# A helical minibinder against a tautomerase family protein

Target, a tautomerase enzyme family protein: MPVVRISIRKDLKRETKLAISDAVHRALVEEFKIPDADFWHIIDEVEPGNIIFPKEYLGVQHGENLTIVNICAAAGRTPEIKRNLFKAIHRYATANQTEVPGNDICVFLQENNGLTDYSWGNGEVQLPPHLLAKLKEMEAAK

Starting binder: RSLFNETMDEVEAMPDNNAVLAVADGLLDEVGALLAAGDRSPAVEEQRQQRFTTAETVILLVQEREAKAQ

The binder's first helix lies against target F32, K33, R77 and I81, and its second against target H130, L131 and K134. The third runs across the target loops around P35, A75, L115 and P128.

All structures and binding effects here are computed, not measured. Each variant is compared with its parent, the best design so far, and its changes carry forward only if it does better.

## 1. Positions 25 and 56

The verdict on D to W at position 25 and E to K at 56 is sharply reduced predicted binding. No reliable complex emerges. Binder D25 hydrogen-bonds to target H130 and rests against K134, while binder E56 touches target L131. Adding bulk and positive charge near that lysine may be unfavorable.

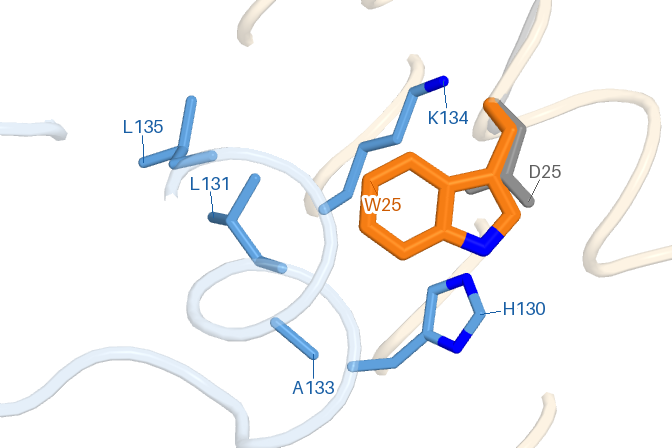
D to W at 25, overlaid on the parent's pose near target H130 and K134, with the old side chain gray, the new orange and target residues blue. The close-ups each come from a single predicted structure, whose polar contacts are dashed; only those that persist from model to model count as bonds in the text.

## 2. Positions 5, 8, 49 and 52

With N to F at position 5, M to L at 8, Q to E at 49 and F to M at 52, the variant is predicted to bind far worse. The parent's side chains meet target I81, K33, A75 and the G114/L115/L131 patch, respectively. Without a dependable pose, no single cause stands out.

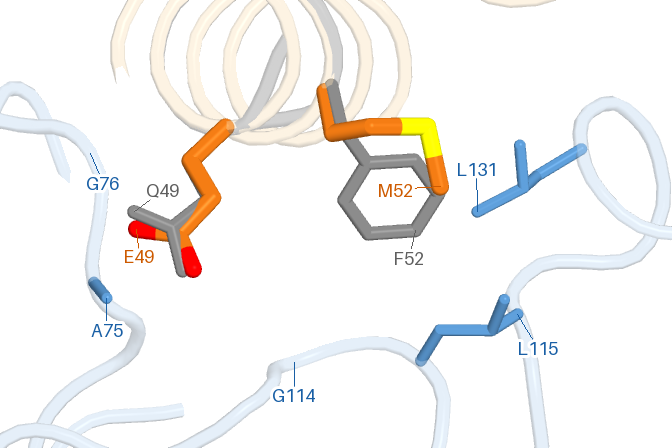
F to M at 52 and Q to E at 49, overlaid on the parent's pose near target A75, L115 and L131.

## 3. Positions 5, 50, 53 and 63

Changing N to Y at position 5, Q to T at 50, T to F at 53 and Q to I at 63 greatly reduces predicted binding. Binder Y5 gains hydrogen bonds to target E31 and N84, and binder I63 settles on target P128, but binder T50 only grazes the target. Binder F53 trades a hydrogen bond to the target's A75 backbone for contact with G76, R77 and I81. Its ring may crowd this loop, since binder F4 and Q49 lose contacts there.

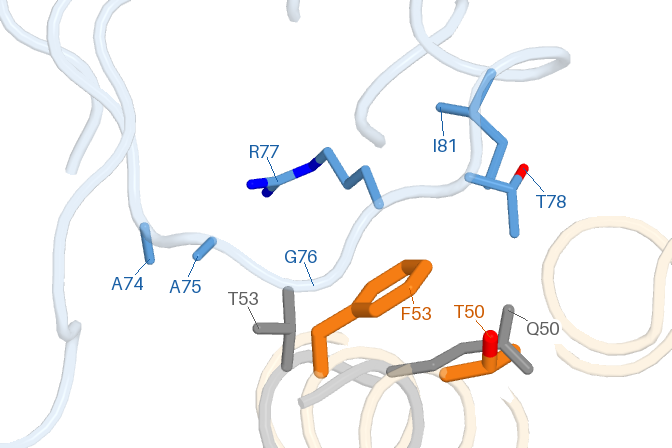
T to F at 53 and Q to T at 50, beside target A75, G76 and R77.

## 4. Positions 8 and 57

The verdict on M to F at position 8 and T to Y at 57 is improved predicted binding. Binder F8 keeps the contact with target K33, offering a flat face to lysine's hydrocarbon stem. Position 57 shifts from target K33 to I34 and P35, nonpolar partners that suit an aromatic ring. Either change could be responsible, and both enter the parent.

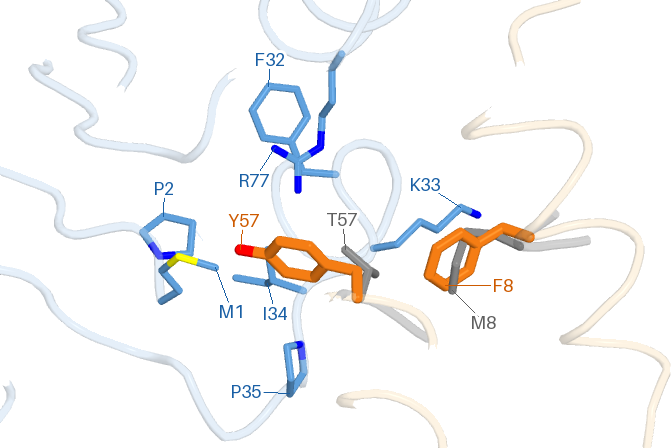
T to Y at 57 and M to F at 8, beside target K33, I34 and P35.

## 5. Positions 4, 53 and 64

With F to W at position 4, T to V at 53 and E to L at 64, the variant is predicted to bind much worse. Binder W4 keeps phenylalanine's partners, but binder V53 and L64 cannot hydrogen-bond to the target backbone at A75 and D36 as their predecessors do. Binder N5 also leaves target I81, and binder Y57 and L60 leave target P35, suggesting a shifted fit.

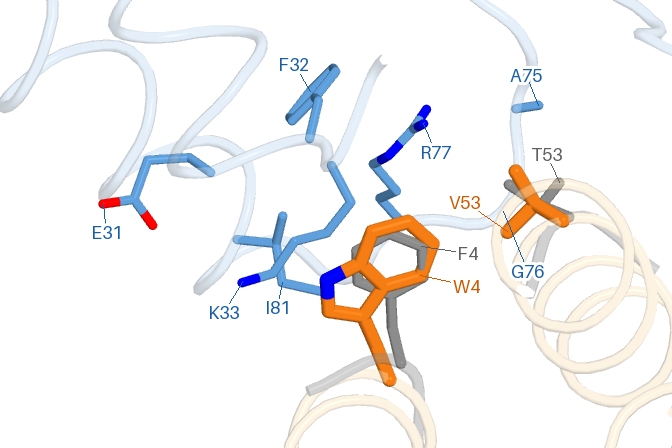
F to W at 4 and T to V at 53, beside target F32, A75, R77 and I81.

## 6. Positions 12 and 28

Changing E to F at position 12 and L to A at 28 cuts predicted binding steeply. The placement becomes uncertain. Phenylalanine cannot keep binder E12's salt bridge with target K33, and alanine is probably too short to cover target L131 and K134 as leucine does.

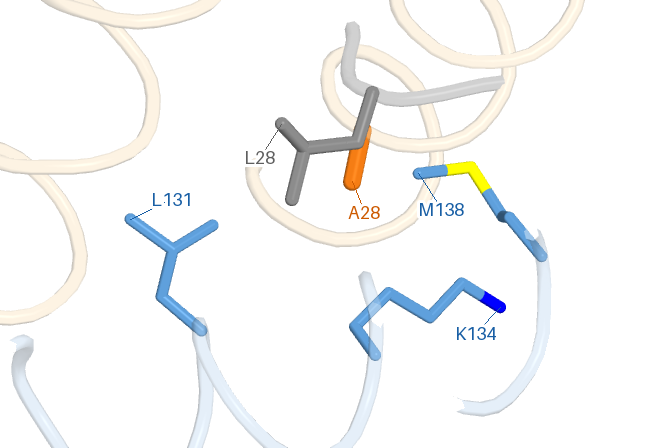
L to A at 28, beside target L131, K134 and M138.

## 7. Positions 10, 43, 56 and 63

The verdict on E to R at position 10, A to E at 43, E to L at 56 and Q to E at 63 is stronger predicted binding. Positions 10 and 43 have no lasting target contact before or after. Position 56 moves from target L131 to M1 and P128, nonpolar surroundings that plausibly favor leucine. Binder E63 sits more firmly on target P128, and binder Q49, F52 and L60 gain contacts. The changes carry forward together, their separate effects unknown.

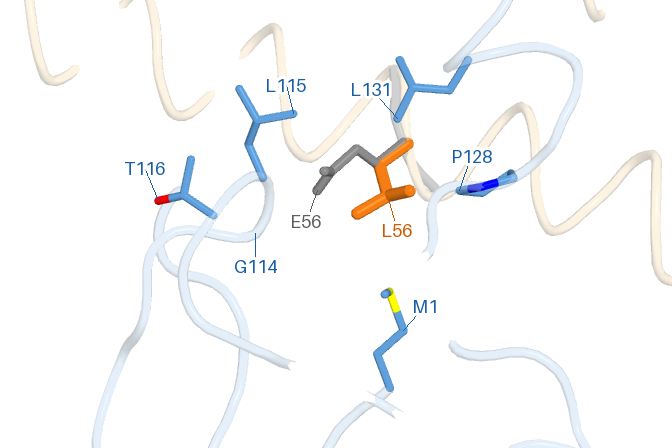
E to L at 56, beside target M1, P128 and L131.

## 8. Positions 21, 25, 63 and 64

With L to R at position 21, D to E at 25, E to A at 63 and E to R at 64, the variant is expected to bind far worse. It has no trustworthy pose. In the parent, positions 21 and 25 hold target H130, 63 touches target P128, and 64 hydrogen-bonds to the target's D36 backbone. The changes may disturb both ends of this stretch of interface.

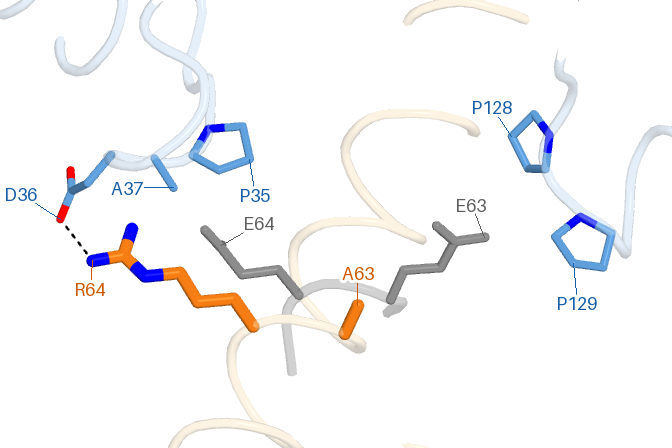
E to R at 64 and E to A at 63, overlaid on the parent's pose near target P35, D36 and P128.

## 9. Positions 53 and 64

Changing T to Y at position 53 and E to I at 64 greatly weakens predicted binding. The model cannot place the binder with confidence. Isoleucine cannot reproduce the hydrogen bond to target D36, and tyrosine may be too large for threonine's place beside target A75.

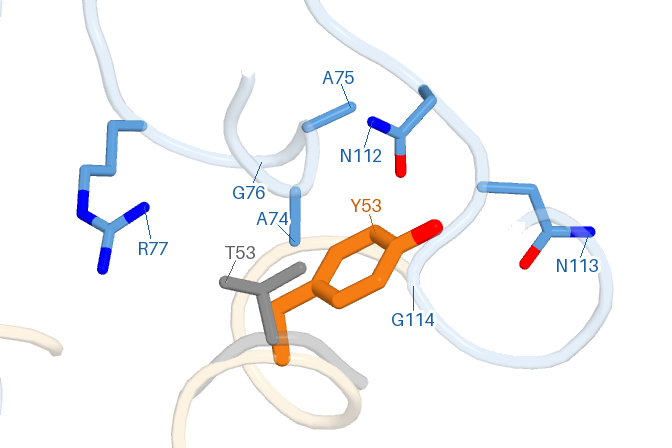
T to Y at 53, beside target A75, G76 and R77.

## 10. Positions 4 and 8

The verdict on F to L at position 4 and F to N at 8 is much weaker predicted binding. Binder L4 keeps target K33 and I81 but loses F32 and R77. Binder N8 still touches target K33, though binder E12's salt bridge to it disappears, as does binder N5's contact with target I81. The smaller side chains probably cover this patch less well.

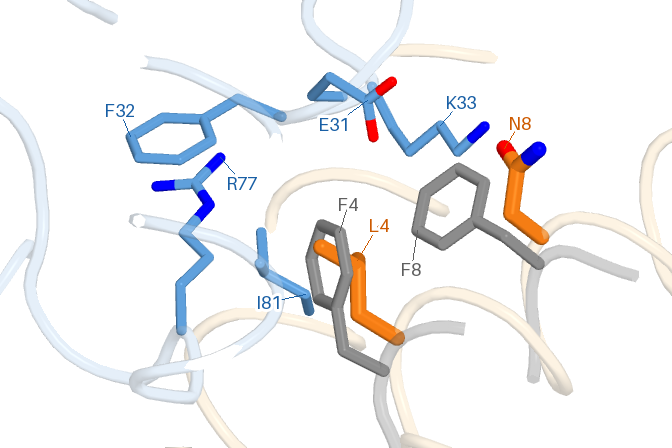
F to L at 4 and F to N at 8, beside target F32, K33, R77 and I81.

## 11. Positions 12 and 52

With E to D at position 12 and F to H at 52, the variant is predicted to bind about as well as the parent, which stays. The shorter acid loses target K33, while histidine keeps target L115 but drops G114 and L131. Binder L56 and L60 leave target M1, whose backbone gains a hydrogen bond from binder Y57. The lost contacts may be dispensable, or that bond may compensate.

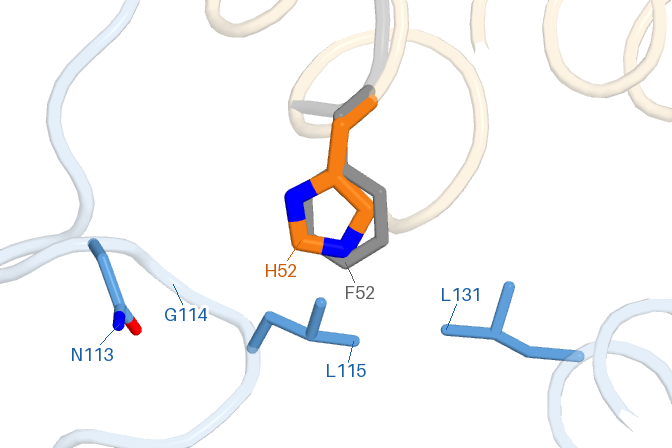
F to H at 52, beside target G114, L115 and L131.

## 12. Positions 4, 52 and 56

Changing F to M at position 4, F to H at 52 and L to M at 56 sharply lowers predicted binding. No reliable pose results. Since variant 11 tolerates H52, suspicion falls on the flexible methionines, replacing a ring against target F32 and a branched side chain against target P128.

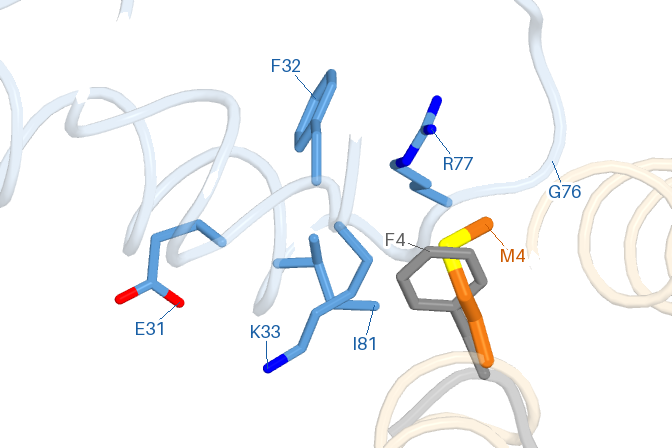
F to M at 4, overlaid on the parent's pose near target F32, K33, R77 and I81.

## 13. Positions 4 and 57

The verdict on F to I at position 4 and Y to W at 57 is greatly reduced predicted binding. Binder I4 retains only target R77. Binder W57 adds target M1 and P2 to I34 and P35, but the salt bridge from binder E12 and binder L60's contact with target P35 vanish. The wider ring apparently cannot offset these losses.

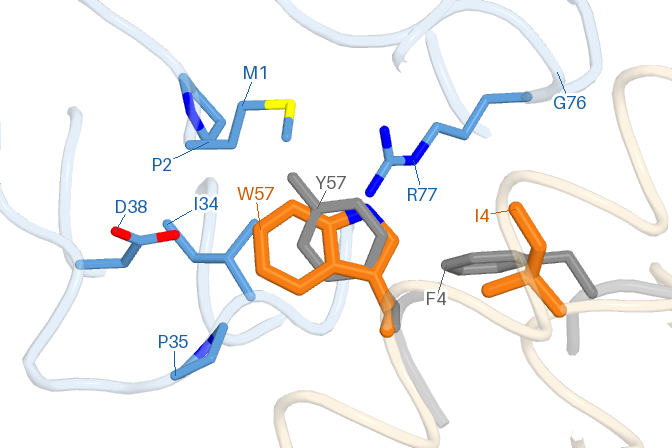
Y to W at 57 and F to I at 4, beside target M1, I34, P35 and R77.

## 14. Positions 5, 49 and 53

With N to Y at position 5, Q to R at 49 and T to V at 53, the variant is predicted to bind better and becomes the parent. Binder Y5 keeps target I81 and reaches E31 and N84 with hydrogen bonds. Positions 49 and 53 give up hydrogen bonds to the target's A75 backbone: arginine only brushes the loop, while valine nestles against A75, G76 and R77. Y5 and V53 also appear in variants 3 and 5, respectively, so accompanying changes evidently matter.

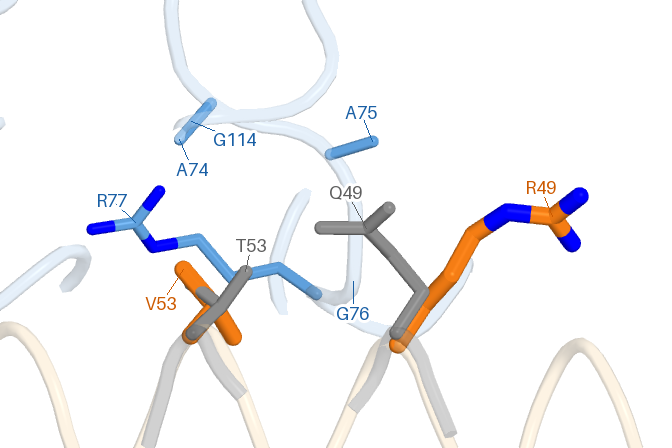
T to V at 53 and Q to R at 49, beside target A75, G76 and R77.

## 15. Positions 28, 29 and 57

Changing L to Y at position 28, D to K at 29 and Y to Q at 57 lowers predicted binding drastically. The pose is unresolved. Lysine replaces the acid paired with target K134, likely bringing repulsion, and tyrosine may crowd target L131. Glutamine removes the ring lying on target I34, P35 and R77.

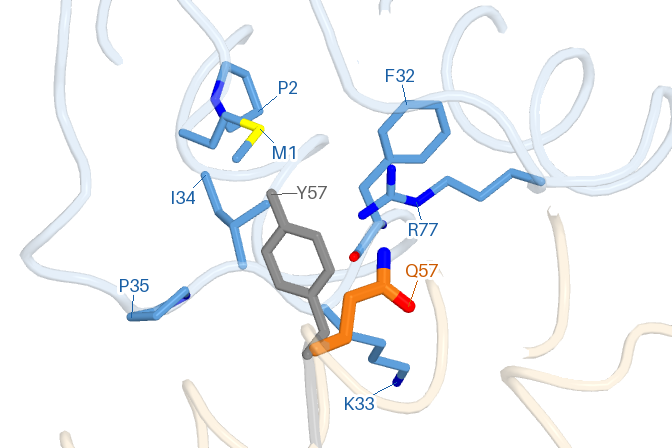
Y to Q at 57, overlaid on the parent's pose near target I34, P35 and R77.

## 16. Positions 5, 53 and 60

The verdict on Y to V at position 5, V to Y at 53 and L to V at 60 is far weaker predicted binding. No dependable complex is found. Binder V5 cannot hydrogen-bond to target E31 or N84, and binder V60 may not span target P35 and P128. Position 53 again brings a ring to the target's A75 loop.

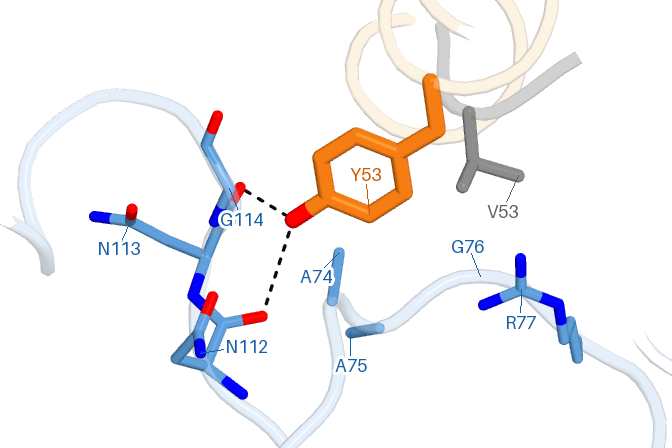
V to Y at 53, beside target A75, G76 and R77.

## The resulting design

Variant 14 is the best overall, with a confidently modelled interface and far better predicted binding than the start.

Final binder: RSLFYETFDRVEAMPDNNAVLAVADGLLDEVGALLAAGDRSPEVEEQRRQRFVTALYVILLVEEREAKAQ

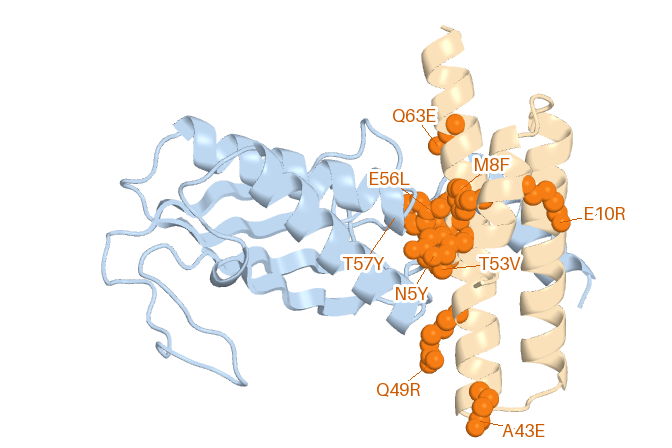
The whole final complex, with the target pale blue, the binder pale orange and side chains that differ from the start as orange spheres.

## What this target wants

No change is tested alone, so these preferences are inferred. On the binder's first helix, the predictions favor F4 against target F32, K33, R77 and I81, F8 over target K33, and Y5 reaching target E31 and N84. On the second, they favor keeping L21 and L28 on target H130 and L131, with the short acids D25 and D29 beside target H130 and K134.

On the third, they favor a compact residue such as valine at 53, nonpolar L56 and L60 near target P128, Y57 on target I34 and P35, and E64 bonded to the target's D36 backbone. Binder positions 12 and 52 appear to tolerate conservative changes.

The predictions disfavor aromatics at 53, replacing F4 or E64, resizing L28, and positive charge facing target K134.